The target is the molybdopterin molybdotransferase MoeA from Nocardioides.

Target sequence: MTDPACSVDEHRARVLEGVRALDAEVVPLADALGRRLAADVVADLSVPPFDHAAMDGFAVRAADVAAVPVSLPVTGAVAAGDEVTPLAPGTAIRIMTGAPVPPEADLVVPFEWTSGTDPVEVRERADAGRHIRFEGEDVRAGDVALAAGVRLGPAQLGLLTSVGASTVPVRSRPRLAVLSTGAELVKGHVPDSNSPTLVAAGRDAGADSAAFGPAPDDLAGFRTLLAAAAEAV

Starting nanobody: QVQLQESGGGLVQSGGSLRLSCAASRNDVRFNIMGWYRQAPGNQRELVASIRGRGYASYVDSVKGRFTISRDIAENTVYLQMNSLNPEDTAVYYCKGIYGYGDDFEDYWGKGTQVTVSS

Predicted structure:
Amino acid sequence: MTDPACSVDEHRARVLEGVRALDAEVVPLADALGRRLAADVVADLSVPPFDHAAMDGFAVRAADVAAVPVSLPVTGAVAAGDEVTPLAPGTAIRIMTGAPVPPEADLVVPFEWTSGTDPVEVRERADAGRHIRFEGEDVRAGDVALAAGVRLGPAQLGLLTSVGASTVPVRSRPRLAVLSTGAELVKGHVPDSNSPTLVAAGRDAGADSAAFGPAPDDLAGFRTLLAAAAEAV
Amino acid sequence: QVQLQESGGGLVQSGGSLRLSCAASRNDVRFNIMGWYRQAPGNQRELVASIRGRGYASYVDSVKGRFTISRDIAENTVYLQMNSLNPEDTAVYYCKGIYGYGDDFEDYWGKGTQVTVSS
Repeated sequence: MTDPACSVDEHRARVLEGVRALDAEVVPLADALGRRLAADVVADLSVPPFDHAAMDGFAVRAADVAAVPVSLPVTGAVAAGDEVTPLAPGTAIRIMTGAPVPPEADLVVPFEWTSGTDPVEVRERADAGRHIRFEGEDVRAGDVALAAGVRLGPAQLGLLTSVGASTVPVRSRPRLAVLSTGAELVKGHVPDSNSPTLVAAGRDAGADSAAFGPAPDDLAGFRTLLAAAAEAV
Repeated sequence: QVQLQESGGGLVQSGGSLRLSCAASRNDVRFNIMGWYRQAPGNQRELVASIRGRGYASYVDSVKGRFTISRDIAENTVYLQMNSLNPEDTAVYYCKGIYGYGDDFEDYWGKGTQVTVSS
């Protein structure tokens, strides 16, 4: 009786000694699911890409609401997807969650702390910086978004889209040729159930796999099939 | 951990000027907003000026036209130029940096620098 644990560990090590990383190829994100990155992907865009409101309310300067209550004229509104609206001193902009914060603003006052009207009466205050999600707080442009070797699942593809990647460098798929042999297969006496199973297993493991054969019993015929399989891959 | 260190405080006569500096101990923590606050004896700490990004500054009314906030993002430093000082400007001045997002904000405060304006 052999010791399977020692044999397995030793055999695994020998198999892995022969494995080399395949060449890289650049693919569109649409083709990248299940692939492995061949190189680091550096973010082209920050995530979030701009400062935006974390709550519905009013964008203001904290200095203009240093003492409450205070009434400010409302000079605009901005929703998610809009272009940023400038903020004049002593005024407020109605702002929706996800909307770009005016660069002159440093505070979003939640709607619930206000009259909600125009002019808006601000009744409670917070310090500068509150209720704003800042550009790059998750990933900054120029940082490594995903490291080489990472397998690309749905979450990774989402991140790559957000950081501005439209193509990615991935490891090429291994090419697998499945060859079947046996006089009974060549003669058509027995269905070849192993070739579909092995082709499917290769595809589940991430390879480009195809079946060839069955091979004839003679060496010349076998060599011909092997050459065709090697050429096709 | 980033630390903020103020400098430039001191004693000055009414009408005089001071320039406060606040340097972060690390350049790799980028504050989204930096500001100056002050606390006079017996009072609450109050906002004086804040700056978002490189140049979006705002000021409380009591210092408009006399104080200028600026920052050097590369050196992670914020400044307060204080002109036409009067005795009511006497306070401990604190630097503040805001780093992070949403309700998980990290507020970083300096230890303060004393400004005393004599009459």

All the structures and binding effects here come from computation rather than measurement.

What happens if we change the nanobody's Asn32 to Trp, Ser50 to Phe, Arg52 to Tyr and Phe105 to Leu? The candidate underperforms the starting design by a wide margin in silico, so that design remains the parent, the one we build on. In the parent, Arg52 forms a salt bridge with target Asp51 and hydrogen bonds to the target backbone. Ser50 hydrogen-bonds to target Asp106, while Asn32 and Phe105 rest against target Phe134 and Arg130. The candidate cannot be placed reliably, so we cannot tell which substitution does the damage.

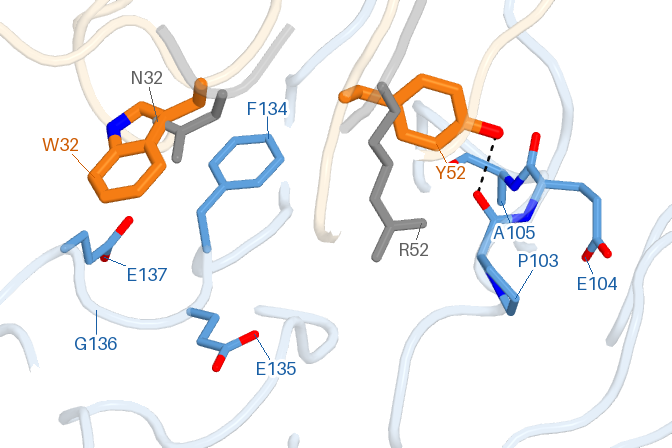
Arg52 to Tyr and Asn32 to Trp, with old side chains in gray, new ones in orange, and target residues including Pro103 and Phe134 in blue. Each close-up shows one of several predicted models, with close polar atoms joined by dashes; only those that persist from model to model count as bonds in the text.

What about Phe105 to Tyr alone, in CDR3? It underperforms in silico. The ring still lies against target Arg130, and it adds contact with target Phe134 and a hydrogen bond to the backbone of target Ile132. These gains do not explain the decline.

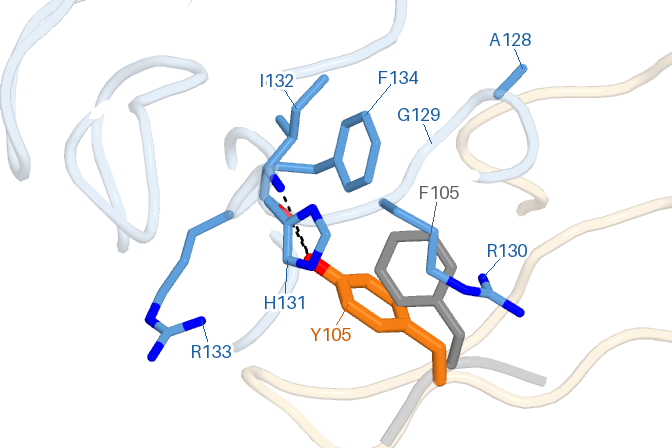
Phe105 to Tyr, with target Arg130, Ile132 and Phe134.

How does Asp103 to Gly, in the same loop, fare? This candidate outperforms the parent in silico and replaces it. The aspartate only grazes target His131, and the glycine sits loosely beside target Glu137 and Asp138. Removing a negative charge near those acids may help, as may glycine's flexible backbone.

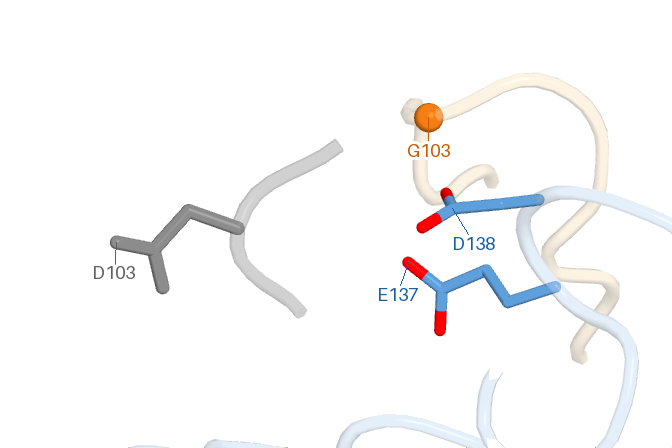
Asp103 to Gly near target Glu137 and Asp138, with the old binder overlaid on the new pose.

Suppose we combine Ile98 to Leu with Gly102 to Arg, both in CDR3? The pair outperforms in silico and is carried forward. Leu98 keeps contact with target Gly129 and trades target Ala128 for Phe134, a good hydrophobic partner. Arg102 only brushes target Glu137 and Asp138, whereas the glycine shared a backbone hydrogen bond with Glu137. Binder Tyr37 also loses its hold on target Asp127. The new packing may outweigh these losses, but neither substitution is tested alone.

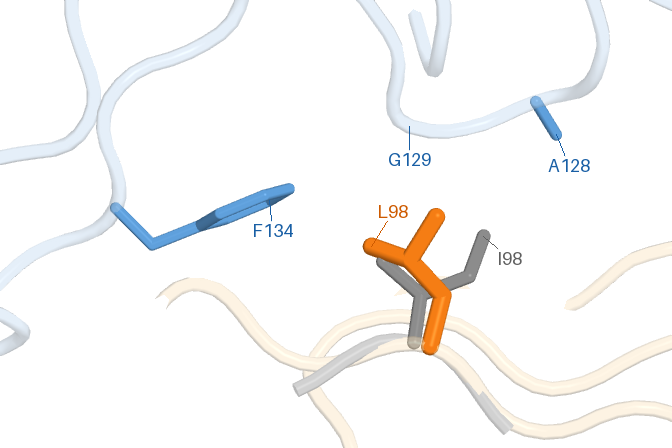
Ile98 to Leu, with target Ala128, Gly129 and Phe134.

What do Arg30 to Thr in CDR1 and Gly103 to Thr in CDR3 do? Together they underperform the parent in silico. Arg30 lies against target Arg140 despite their like charges, and the parent's Gly103 backbone hydrogen-bonds to target Arg133 and Glu137. Neither threonine keeps a lasting contact, and binder Phe105 leaves target Arg130. Gains elsewhere, including a salt bridge from binder Asp107 to that arginine, apparently fail to compensate.

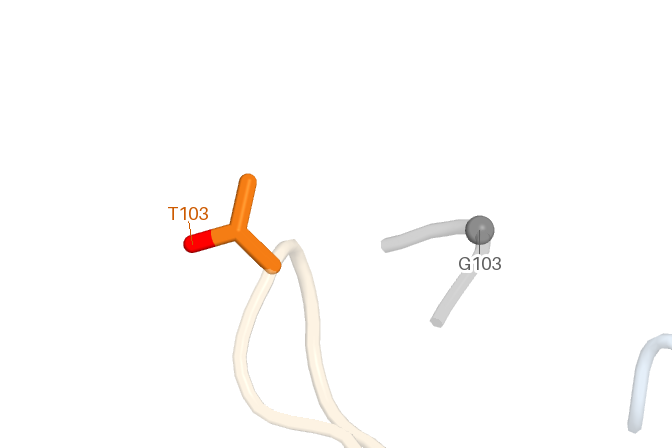
Gly103 to Thr, with the old binder overlaid on the new pose.

And Tyr101 to Asn with Gly103 to Leu? In silico, this candidate underperforms badly. Binder position 101 just skims target Glu137 either way, but Leu103 loses glycine's backbone hydrogen bonds, and binder Phe105 again leaves target Arg130. The repetition suggests that CDR3 needs glycine at 103 to sit properly, although both candidates carry a second substitution.

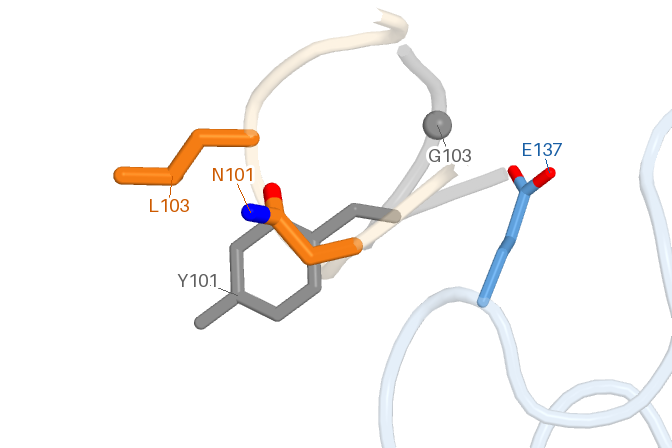
Gly103 to Leu and Tyr101 to Asn, with target Glu137 and the old binder overlaid on the new pose.

What should we expect from Phe105 to Gln? The candidate runs level with the parent in silico and is not kept. In place of ring packing on target Arg130, the amide hydrogen-bonds to that arginine and to the backbone of target Gly129 and Ile132. Binder Lys96 also comes near the arginine's like charge. The polar gains may simply balance the costs.

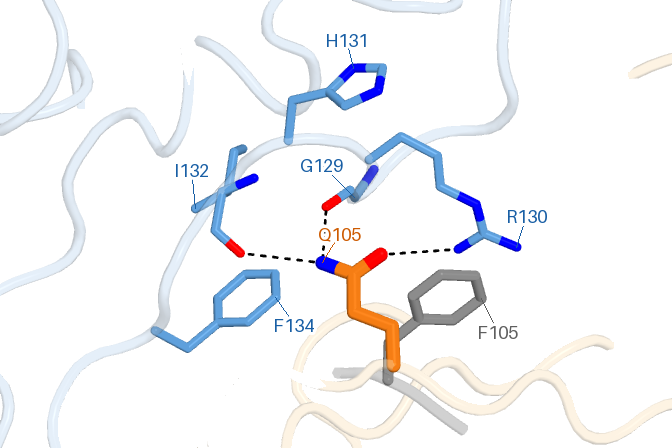
Phe105 to Gln, with target Gly129, Arg130 and Ile132.

How about two acidic substitutions, Arg30 to Glu and Phe105 to Glu? The result underperforms in silico. Glu30 forms a salt bridge with target Arg140 and Glu105 with target Arg130, each replacing a packing contact. Elsewhere, binder Tyr56 and Ser58 slip off target Glu104 and Arg61. One reading is that the salt bridges repay neither the lost packing nor the cost of pulling water away from the charges.

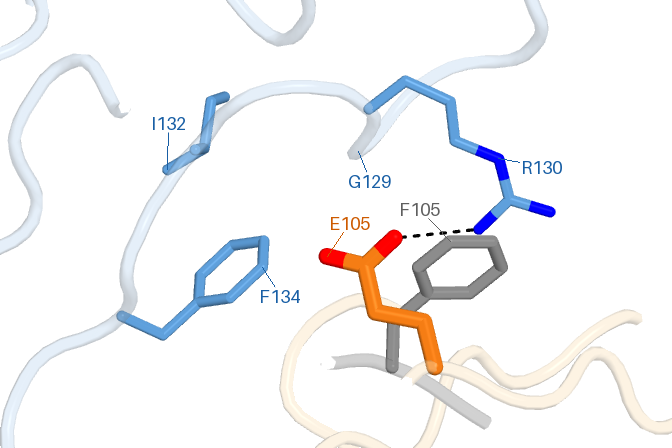
Phe105 to Glu, with target Gly129, Arg130, Ile132 and Phe134.

Where does Gly100 to Ser, in CDR3, leave us? It makes little difference in silico, and the parent stays. Serine settles against target Phe134 and Glu137, which glycine hardly reaches, and binder Arg102 closes on target Asp138. There seems to be room for a small side chain, with no clear reward.

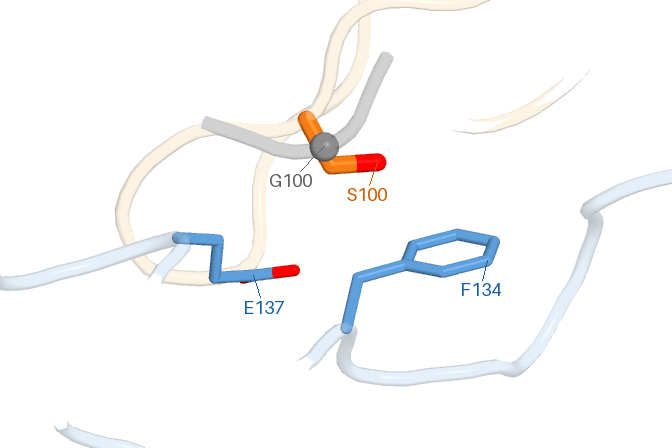
Gly100 to Ser, with target Phe134 and Glu137.

Turning to CDR2, what does Ser58 to Asp do? It underperforms the parent in silico. The aspartate keeps serine's contact with target Arg61 and adds a salt bridge, but binder Tyr56 loses target Glu104. That loss, or placing an acid near target Asp106, may cost more than the bridge returns.

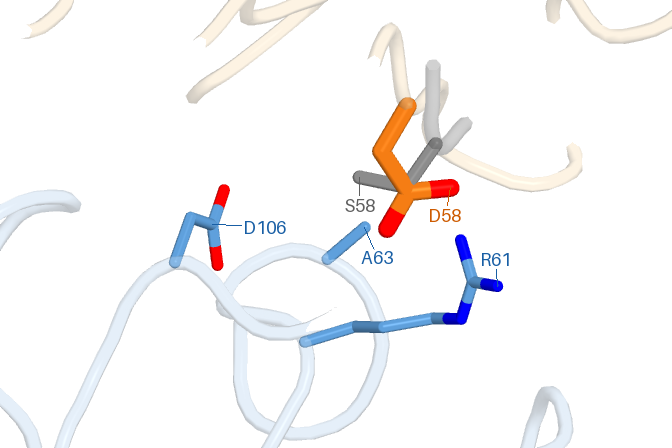
Ser58 to Asp, with target Arg61, Ala63 and Asp106.

What if Asn32 to Glu and Ile33 to Phe in CDR1 join Ser50 to Trp and Tyr59 to Asp in CDR2? This candidate roughly matches the parent in silico and is set aside. Glu32 gains a salt bridge with target Arg140, and Phe33 covers the same target residues as isoleucine. Trp50 keeps a hydrogen bond to target Asp106 while spreading over target Glu104 and Ala105, and Asp59 finds no stable partner. However, the pose shifts, taking framework Leu47 off target Ala62 and Ala63, so gains and losses plausibly cancel.

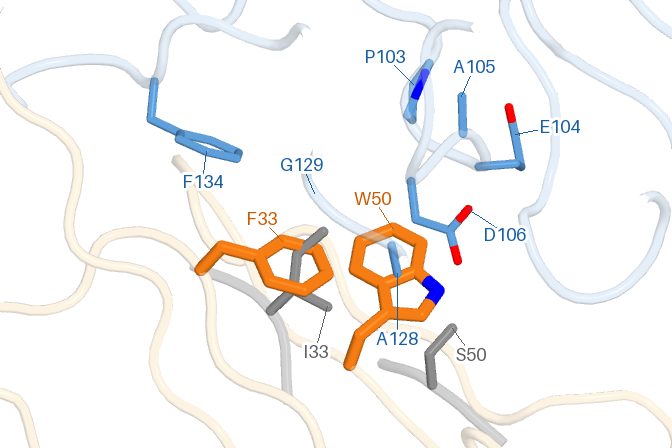
Ile33 to Phe and Ser50 to Trp, with target Glu104, Asp106, Ala128 and Phe134.

What comes of Arg52 to Lys in CDR2? Performance in silico is about the same, so the parent keeps arginine. Lysine preserves the salt bridge with target Asp51 and the hydrogen bonds to the backbone of target Pro102 and Ala105, giving up target Pro103 while touching Asp106. Either long, positive side chain seems to suit this cluster of oxygen atoms.

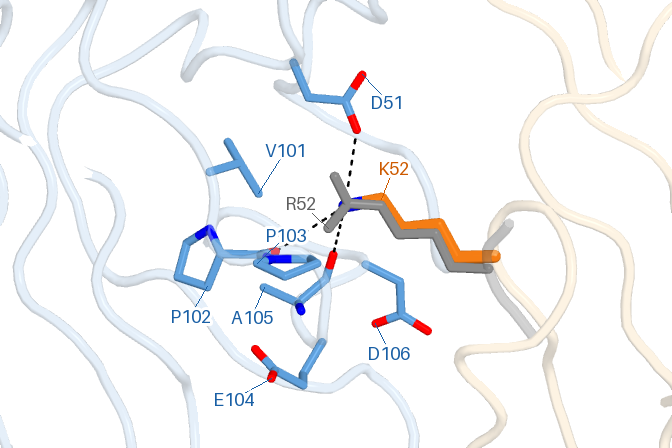
Arg52 to Lys, with target Asp51, Pro102, Pro103 and Ala105.

How do Asn32 to Tyr, Arg54 to Lys, Gly100 to Ser and Phe105 to Gln behave together? They outperform in silico, giving us a new parent. Tyr32 keeps contact with target Phe134, adds target Glu137 and hydrogen-bonds to its backbone. Ser100 also hydrogen-bonds to Glu137. Gln105 repeats its earlier hydrogen bonds and now lies against target Arg130 too, while CDR2 position 54 has no lasting contact before or after. Since Ser100 and Gln105 are each neutral alone, Tyr32 or cooperation among the substitutions may be responsible, but no candidate isolates the cause.

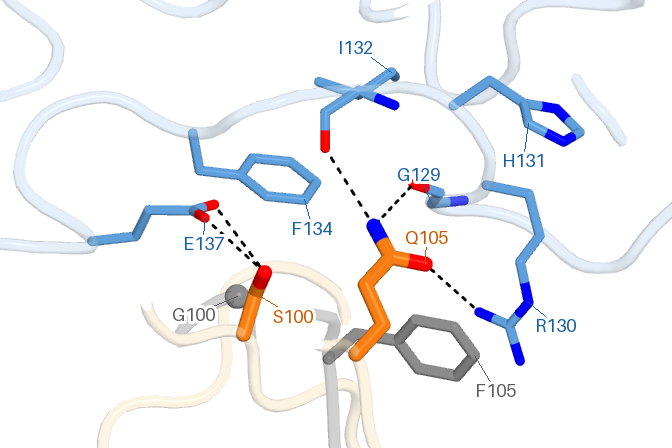
Phe105 to Gln and Gly100 to Ser, with target Gly129, Arg130, Ile132 and Glu137.

What does Arg52 to Lys do in this new parent? Again it ties in silico and is not adopted. Lysine retains the salt bridge with target Asp51 and this time hydrogen-bonds to all of arginine's backbone partners, target Pro102, Pro103 and Ala105. That supports the inference that charge and hydrogen bonding matter more here than exact shape.

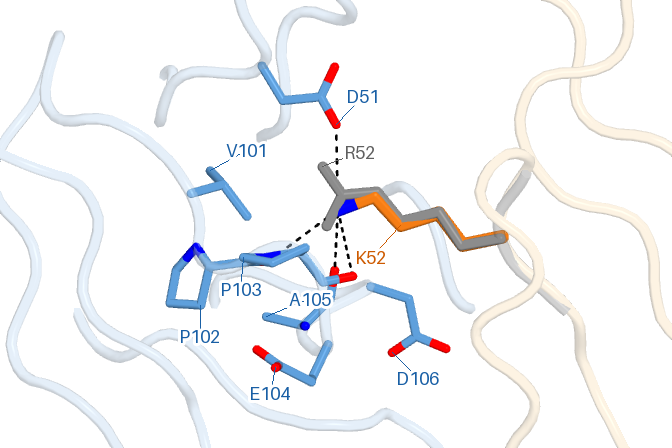
Arg52 to Lys, with target Asp51 and the stretch from Val101 to Asp106.

What follows from Arg30 to Leu with Leu98 to Gly? The candidate underperforms in silico. Leu30 stays against target Arg140 without the charge repulsion, but Gly98 gives up leucine's contacts with target Gly129 and Phe134. Binder Ile33, Arg52 and Tyr56 also each lose a packing partner. A gap left at position 98 is a likely cause, though the two substitutions are not separated.

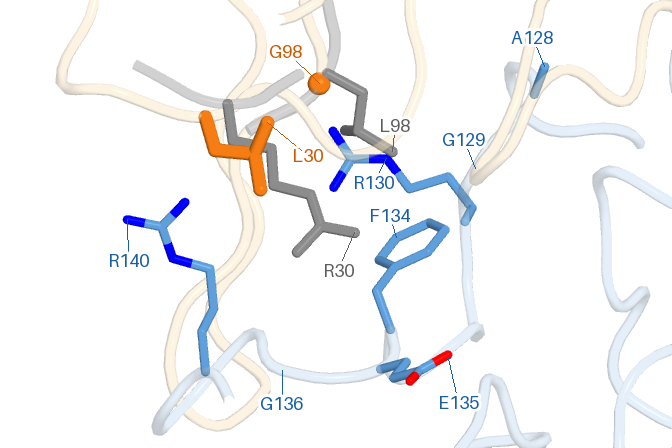
Leu98 to Gly and Arg30 to Leu, with target Gly129, Phe134 and Arg140.

The best design overall carries Asn32 to Tyr, Arg54 to Lys, Ile98 to Leu, Gly100 to Ser, Gly102 to Arg, Asp103 to Gly and Phe105 to Gln. It far outperforms the starting nanobody in silico, with a confidently predicted interface.

Final sequence: QVQLQESGGGLVQSGGSLRLSCAASRNDVRFYIMGWYRQAPGNQRELVASIRGKGYASYVDSVKGRFTISRDIAENTVYLQMNSLNPEDTAVYYCKGLYSYRGDQEDYWGKGTQVTVSS

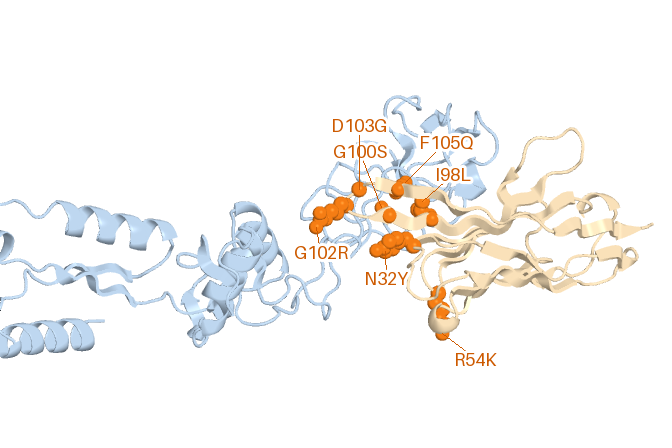
The whole final complex, with the target in pale blue, the binder in pale orange and the side chains that differ from the start as orange spheres.

So what does this target want from a binder? Along target residues Gly129 to Asp138, the predictions favor packing around Phe134 combined with hydrogen bonds, many involving backbone. The nanobody supplies these through aromatic Tyr32, hydrophobic Ile33 and Leu98, small polar Ser100, and the backbone of Arg102 and Gly103. At binder position 105, phenylalanine or glutamine suits target Arg130. In CDR2, the favored designs keep arginine or lysine at 52 for target Asp51 and the nearby backbone, a hydrogen-bond donor at 50 for target Asp106, and Tyr56 against target Pro103 and Glu104.

The predictions disfavor tyrosine at binder position 105, aspartate at 58 and, mostly on the evidence of paired substitutions, a side chain at 103 or glycine at 98. They also argue against adding acids merely to pair with the target's arginines, since those salt bridges form without improving predicted binding.